The target is an anti-sigma factor antagonist from Chloroflexota, with this sequence: MAAANIVVNVRQISTKVGIIDIQGEVSASAEKALMDAYAQIGIASTRVIILNFTQMGYMNSSGIGLLVTLLIRVNRQKQHLQAYGLSEHYQQIFKLTRLSDVIHLYATEQDALQVAHTL

The starting design is an 88-residue minibinder: DDLLLLLVEKLAKEGFSQRFIEKFRRFLIRAREKEEEESEEEDEEESSPFDLVRALIEFADVFDDESDEDNERIVRVAFSFYIEFYFQ

Here is the predicted structure of the unmutated complex.
């Protein structure tokens, strides 16, 4: 069993909005931690999941693929997926692949929360 | 030389059945053709790349004769391959 170099923390902001704080590396090995965090948030009333990347050090192609898996599950539950805290390098990748059209990017937690309250 | 051919080879090495790979390939070709048709009918401001992310999400939602997990896996592998190919 390979050790994952990720730490994930769940913050339930309200019954409708939850944040997943991500520290370290997002790769294929992060799958259990990320999906366990989603399951912890995924109560029936949750409408918005916000990914906080401010302390993420690295994300590879397998990690981005894992985020697409998460997005698919979020969409099946009629939820919304947002993110903030990506470096400009990863923001450019999200823009060029159009992943930012389906995982909406914000500058700050406050910006993401303001939009989440309208959903 | 075609990205789609390389993807098919990758998926075969990952153990997906040829039937499932062919269904997935046909879906992607159809999605690309539909976007090209829509672009030709609207005023072209500038060409935009094929929206692979939306096509992959649509595939995962539409095709139910495989398990949800199999659909997620093929999409995940395809997107990871795309990222590696263009952003390595």
């Amino acid at each position: 069993m390979a050790a994952a170099n990720i730490v994930v923390n769940v913050r339930q902001i309200s019954t409708k909005v939850g944040i997943i704080d991500i520290q370290g590396e997002v790769s294929a090995s992060a799958e259990k931690a990320l999906m366990d965090a989603y399951a912890q948030i995924g109560i029936a009333s949750t409408r918005v999941i916000i990914l906080n990347f401010t302390q993420m050090g690295y994300m590879n192609s397998s990690g981005i693929g894992l985020l697409v898996t998460l997005l698919i599950r979020v969409n099946r539950q009629k939820q919304h997926l947002q993110a903030y805290g990506l470096s400009e390098h990863y923001q450019q990748i999200f823009k060029l692949t159009r992943l930012s059209d389906v995982i909406h990017l914000y500058a700050t937690e406050q910006d993401a929360l303001q939009v989440a309250h309208t959903l | 030389d075609d990205l789609l051919l390389l993807l098919v080879e990758k998926l075969a090495k990952e153990g997906f059945s040829q039937r499932f790979i062919e269904k997935f390939r046909r879906f992607l070709i159809r999605a690309r053709e539909k976007e090209e048709e829509e672009s030709e009918e609207e005023d072209e401001e500038e060409s935009s790349p094929f929206d692979l992310v939306r096509a992959l999400i649509e595939f995962a939602d539409v095709f139910d004769d495989e398990s949800d997990e199999d659909n997620e896996r093929i999409v995940r592998v395809a997107f990871s391959f795309y990222i590696e190919f263009y952003f390595q």

The site is largely helical. The target offers a nonpolar surface that includes Ile64, Val68, Leu71, Ile72, Leu96, Leu99 and Val102, bordered by Ser61, Glu31 and the positively charged Arg73, Arg76 and Arg98. The binder meets it mainly with its third and fourth helices.

All structures and outcomes here are computed, and none has been tested by experiment. Each trial makes its swaps in the reference, the best design so far, which is initially the starting design.

## Trial 1: positions 72, 76 and 83

With E72Q, R76K and I83L, predicted binding is greatly diminished. In the reference, binder Glu72 forms salt bridges with target Arg73 and Arg76, binder Arg76 pairs with target Glu31, and binder Ile83 lies against target Ser61 and Ile64. The variant has no reliable pose. Neutral glutamine cannot form salt bridges, a plausible cost, although the other swaps may contribute.

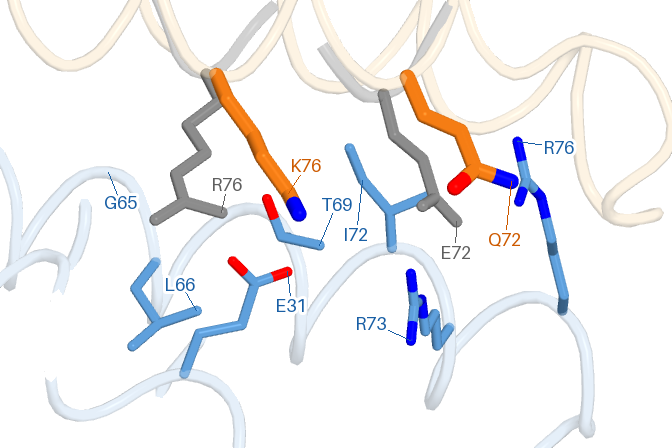
R76K and E72Q, overlaid on the earlier pose near target Glu31, Arg73 and Arg76, with old side chains gray, new ones orange and target residues blue. The close-ups each come from a single predicted structure, whose polar contacts are dashed; the text counts only contacts that most of the models share.

## Trial 2: positions 57, 72 and 84

For I57N, E72V and E84G, the prediction is a large loss of affinity. No convincing complex forms. Asparagine puts a polar group where binder Ile57 meets target Leu71 and Val102, valine removes the charge at 72, and glycine lacks the side chain that hydrogen-bonds to target Ser61. Any of these could be responsible.

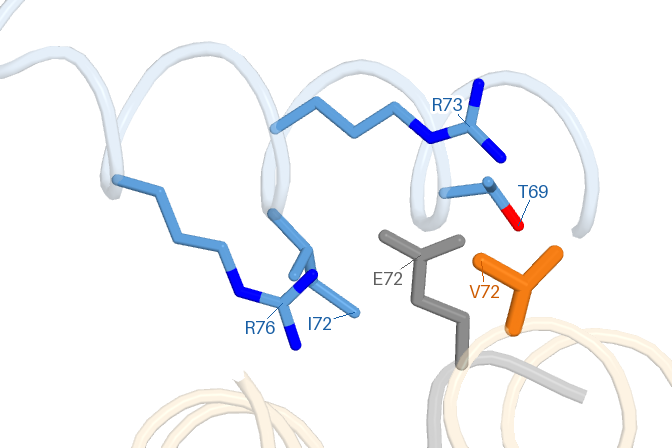
E72V, overlaid on the earlier pose beside target Arg73 and Arg76.

## Trial 3: positions 57 and 87

Consider I57M and F87D. Predicted affinity falls far below that of the reference, and the binder's placement becomes uncertain. Binder Phe87 normally rests on target Leu96 and Thr97, where a small charged aspartate is probably a poor substitute. Methionine keeps position 57 nonpolar but changes its shape.

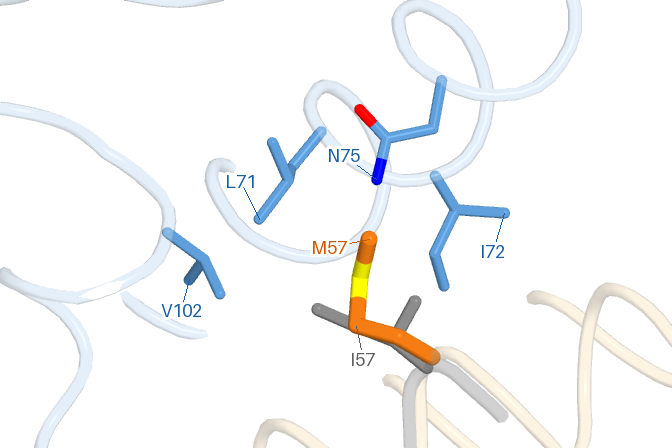
I57M near target Leu71 and Val102.

## Trial 4: positions 57, 68 and 76

A binder carrying I57V, D68Q and R76V is predicted to underperform the reference by a wide margin. It has no dependable pose. The swaps shorten a nonpolar contact at 57 and remove the charges behind two salt bridges, binder Asp68 to target Arg76 and binder Arg76 to target Glu31. Their costs cannot be separated.

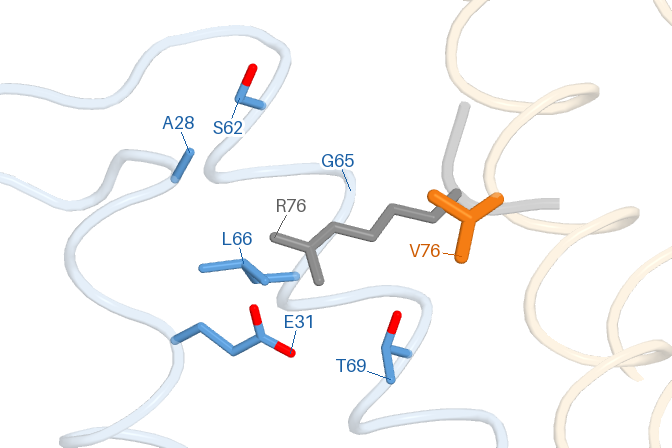
R76V near target Glu31, Gly65 and Leu66.

## Trial 5: positions 54 and 80

With R54K and S80A, the modelled association seems to hold. Binder Arg54 only grazes target Asp101 and Val102, and lysine makes no lasting contact. Alanine loses the hydrogen bond from binder Ser80 to the backbone of target Ser61, merely brushing that residue and Ser62. The bond appears dispensable here, but with no gain the reference stays.

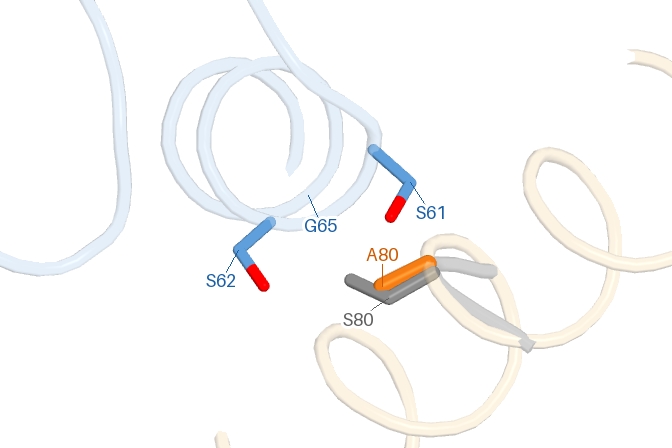
S80A beside target Ser61 and Ser62.

## Trial 6: positions 57, 82 and 87

In the presence of I57Y, Y82H and F87Y, predicted binding is much weaker. No pose can be trusted. Tyrosine may be too bulky at 57, histidine offers target Thr97 a smaller ring than binder Tyr82 does, and a hydroxyl at 87 may be awkward beside target Leu96.

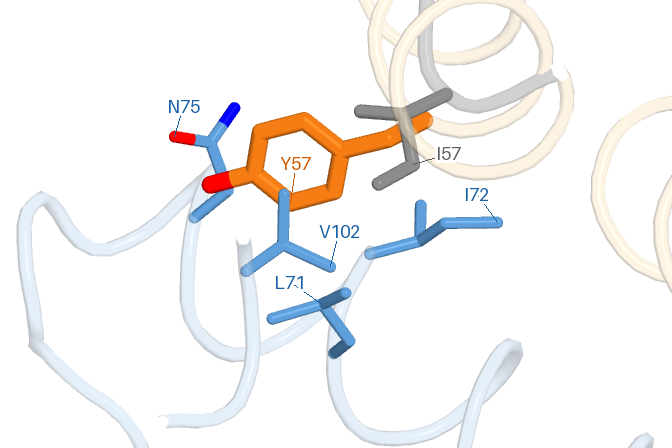
I57Y near target Leu71, Ile72 and Val102.

## Trial 7: positions 53, 72 and 86

The predicted outcome of V53E, E72D and Y86F is a steep drop in affinity. The complex is no longer well defined. Glutamate brings a charge to where binder Val53 touches target Leu99, and aspartate at 72 keeps its charge but shortens its reach toward the target's arginines. Binder Tyr86 has no steady contact to lose.

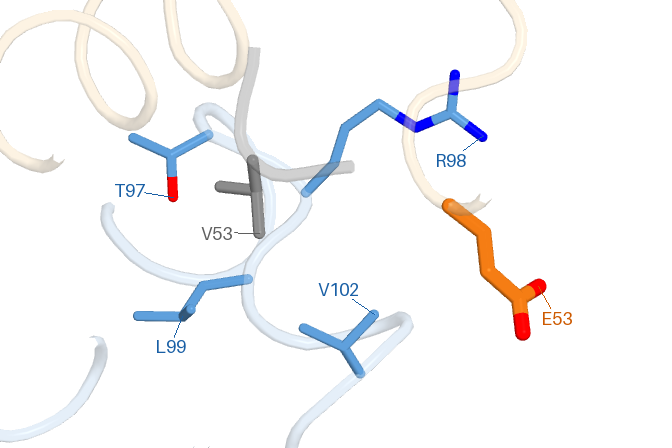
V53E, overlaid on the earlier pose near target Arg98, Leu99 and Val102.

## Trial 8: positions 57, 68 and 87

Take I57Q, D68E and F87Y. Computed affinity is sharply lowered, again without a credible pose. Glutamate preserves the charge at 68, while the other swaps add polarity to nonpolar contacts. Five different replacements of binder Ile57 have now accompanied a lost pose, which suggests a close fit, though none is tested alone.

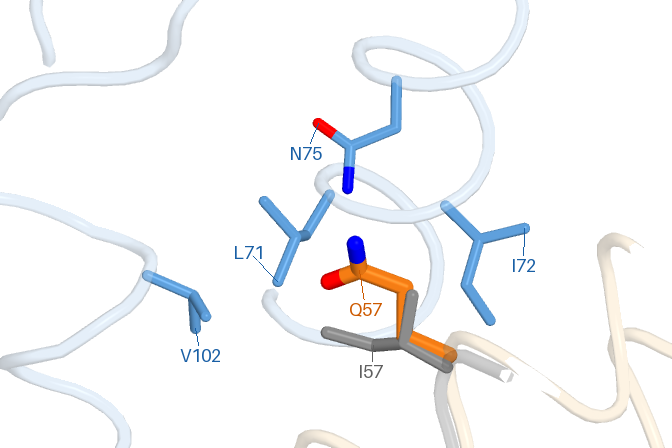
I57Q near target Leu71 and Val102.

## Trial 9: positions 60 and 83

Carrying A60M and I83V, the binder is predicted to bind less well than the reference. Both positions keep their partners: target Ile72 and Arg76 for 60, and target Ser61 and Ile64 for 83. However, binder Asp68 and Glu72 stop packing against target Arg76, and Glu72 loses its salt bridge to it. The larger methionine may disturb that arginine.

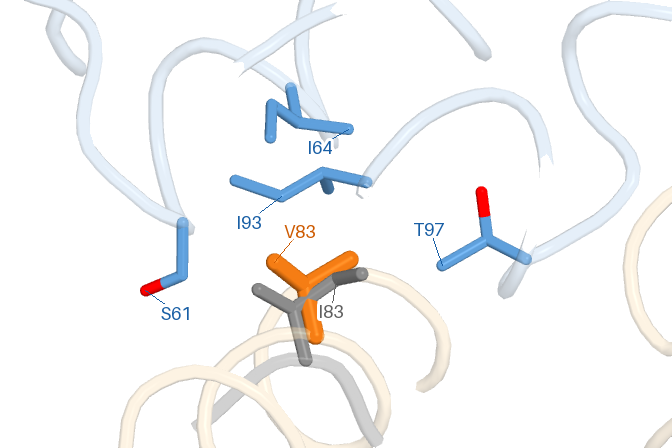
I83V beside target Ser61 and Ile64.

## Trial 10: positions 71 and 84

With N71Q and E84D, the modelled association improves. Binder Asn71 has no steady contact, whereas the longer glutamine hydrogen-bonds to target Arg76. Aspartate at 84 keeps the hydrogen bond to target Ser61 but no longer packs against it, and binder Glu72 stops packing against target Arg76. The new bond may explain the gain, though neither swap is isolated. Both enter the reference.

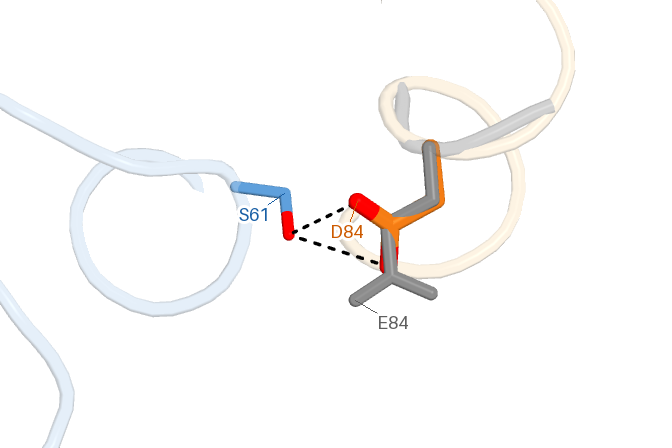
E84D beside target Ser61.

## Trial 11: positions 49 and 60

In the presence of P49N and A60M, predicted binding is diminished. Binder position 49, in a loop, only skims the target with either residue. Methionine at 60 still touches target Ile72, but its backbone loses the hydrogen bond to target Arg76. Both trials with A60M thus weaken contacts to this arginine, hinting that alanine fits better.

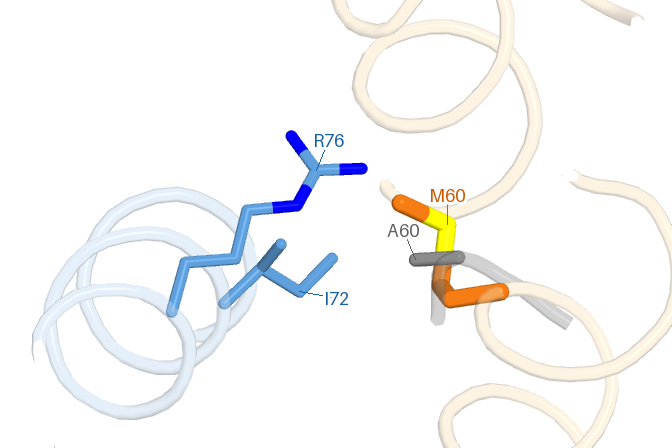
A60M near target Ile72 and Arg76.

## Trial 12: positions 29, 68 and 75

For I29E, D68E and V75G, the prediction is a gain of affinity. Binder position 29 makes no steady contact, and Glu68 keeps the salt bridge to target Arg76. Glycine gives up most of the contact between binder Val75 and target Ile72. Elsewhere, binder Val53 gains target Val102 and binder Glu72 gains a backbone hydrogen bond with target Thr69, while binder Ala60 and Gln71 lose their contacts.

Removing the valine may let the helix settle differently, but this mixed exchange does not clearly explain the gain. All three swaps are carried forward.

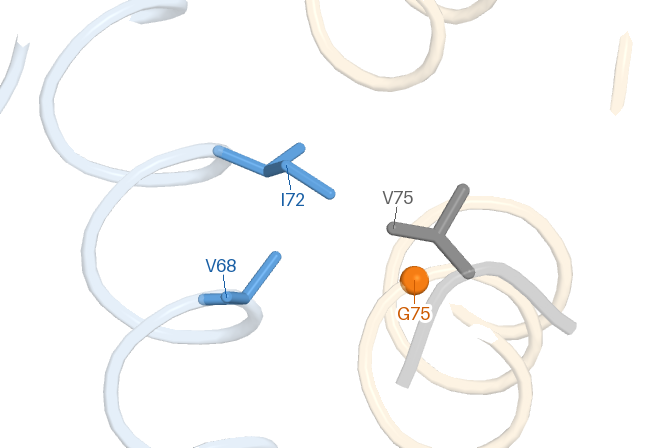
V75G near target Val68 and Ile72.

## Trial 13: positions 52 and 80

Consider L52G and S80A. Predicted affinity is greatly lowered, and no reliable pose remains. Binder Ser80 lies against target Ser61 in the reference, but alanine was tolerated there in trial 5. Suspicion therefore falls on L52G. Binder Leu52 has no steady target contact, so glycine may act by destabilizing the third helix.

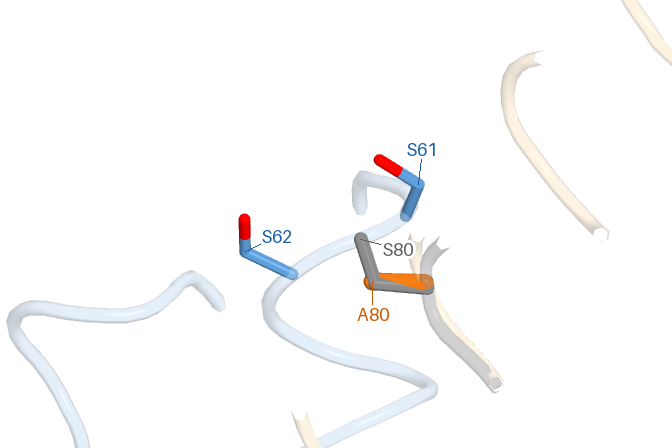
S80A beside target Ser61 and Ser62.

## Trial 14: positions 72 and 82

The binder with E72Y and Y82R falls far short of the reference in predicted binding. Tyrosine at 72 lies against target Thr69, Ile72, Arg73 and Arg76 and hydrogen-bonds to the last, but both of glutamate's salt bridges disappear. Arginine at 82 scarcely reaches target Thr97, on which the tyrosine rested. Broader contact at 72 apparently cannot make up for the lost charge pairing, the lost ring at 82, or both.

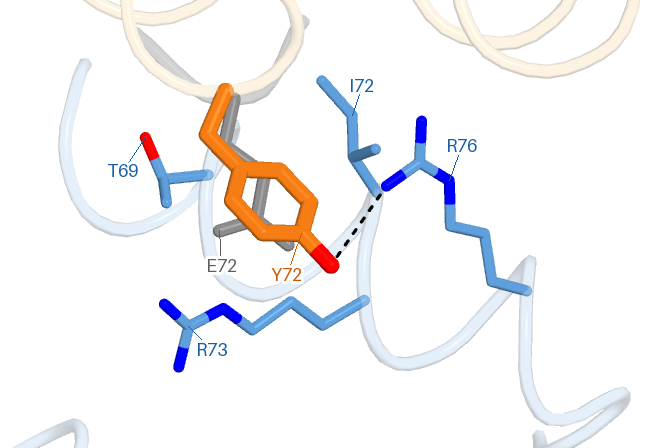
E72Y among target Thr69, Ile72, Arg73 and Arg76.

## Trial 15: positions 68 and 76

With E68D and R76W, the modelled association improves greatly. Position 68 returns to aspartate with the same contacts. Binder Arg76 touches target Gly65 and Leu66 in the reference, no longer pairing with Glu31. Tryptophan keeps those contacts, extends to target Ala28 and Glu31, and hydrogen-bonds with target Ser62, including its backbone. Binder Ser80 also regains its bond to the backbone of target Ser61.

A target glycine leaves room for a broad ring, and the indole NH can donate a hydrogen bond, so tryptophan is the likelier source of the gain. Both swaps enter the reference.

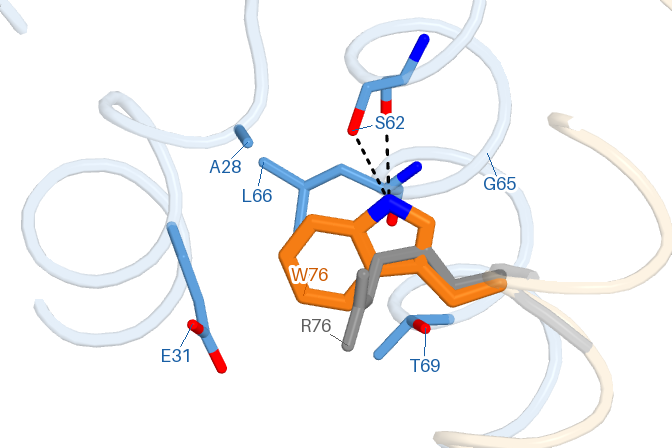
R76W among target Ala28, Glu31, Ser62, Gly65 and Leu66.

## Trial 16: positions 52 and 76

In the presence of L52G and W76R, predicted binding is severely reduced. The binder has no dependable placement. Arginine removes the ring over target Gly65 and Leu66, but L52G also accompanied a lost pose in trial 13, so either swap could suffice.

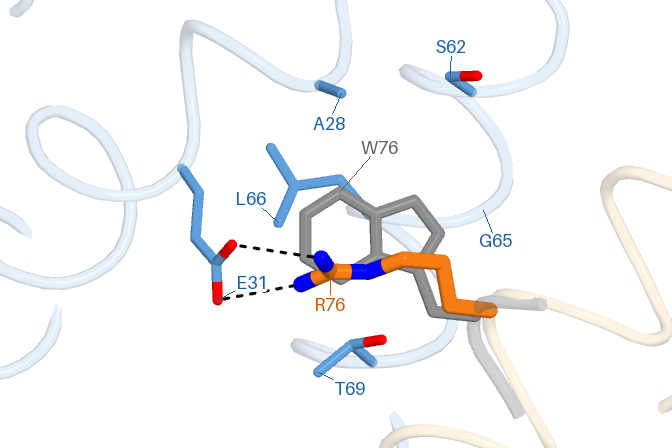
W76R near target Ser62, Gly65 and Leu66.

## Trial 17: positions 49 and 76

For P49N and W76R, the predicted outcome is a large loss of affinity. Binder Asn49 remains peripheral. Arginine at 76 retains only target Gly65 among tryptophan's partners. Target Arg76 also loses its packing with binder Asp68 and its salt bridge with binder Glu72. This supports the importance of tryptophan, although P49N may share the cost.

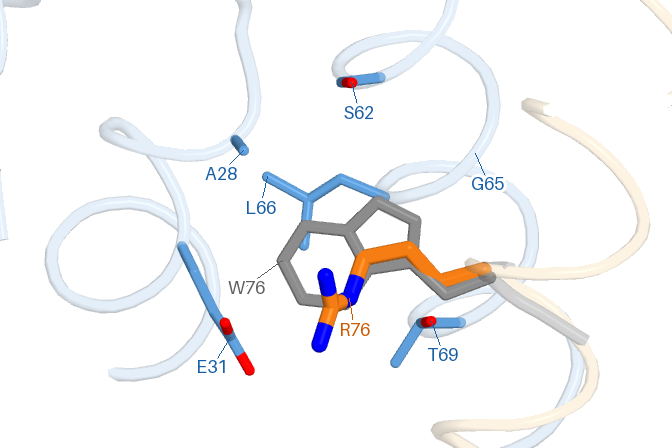
W76R near target Ala28, Glu31, Ser62, Gly65 and Leu66.

## The resulting design

The best design comes from trial 15 and carries I29E, N71Q, V75G, R76W and E84D. Its interface is modelled with confidence, and it is predicted to bind far better than the starting design.

Its sequence is: DDLLLLLVEKLAKEGFSQRFIEKFRRFLERAREKEEEESEEEDEEESSPFDLVRALIEFADVFDDESDEDQERIGWVAFSFYIDFYFQ

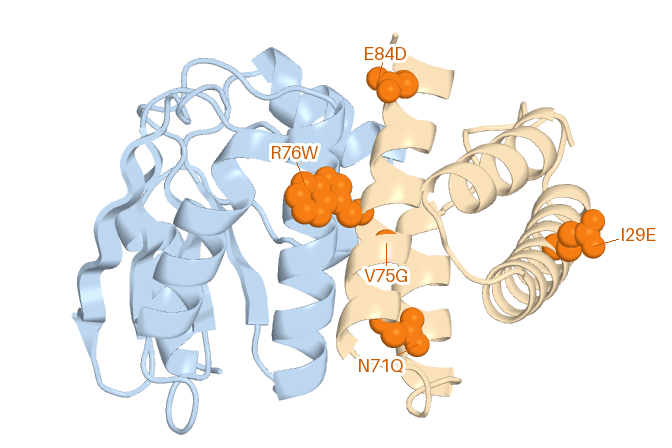
The final complex, with the target pale blue, the binder pale orange and side chains that differ from the start as orange spheres.

## What the target wants

The predictions favor tryptophan at binder position 76, spread over target Gly65 and Leu66 and hydrogen-bonded to Ser62. They favor acids facing the target's arginines: glutamate at 72, and aspartate or glutamate at 68. Binder Val53 and Ile57 cover target Leu99, Leu71 and Val102, while binder Phe79, Tyr82, Ile83 and Phe87 supply nonpolar and aromatic bulk across target Ile64, Val68, Leu96 and Thr97. Binder Ser80 and Asp84 bond to target Ser61, although the serine seems replaceable. Glycine is accommodated at 75.

The predictions argue against polar or charged replacements at the nonpolar contacts, reshaping Ile57, replacing Glu72, methionine at 60 and glycine at 52. Since every trial combines swaps, these preferences remain inferences, firmest where several trials agree.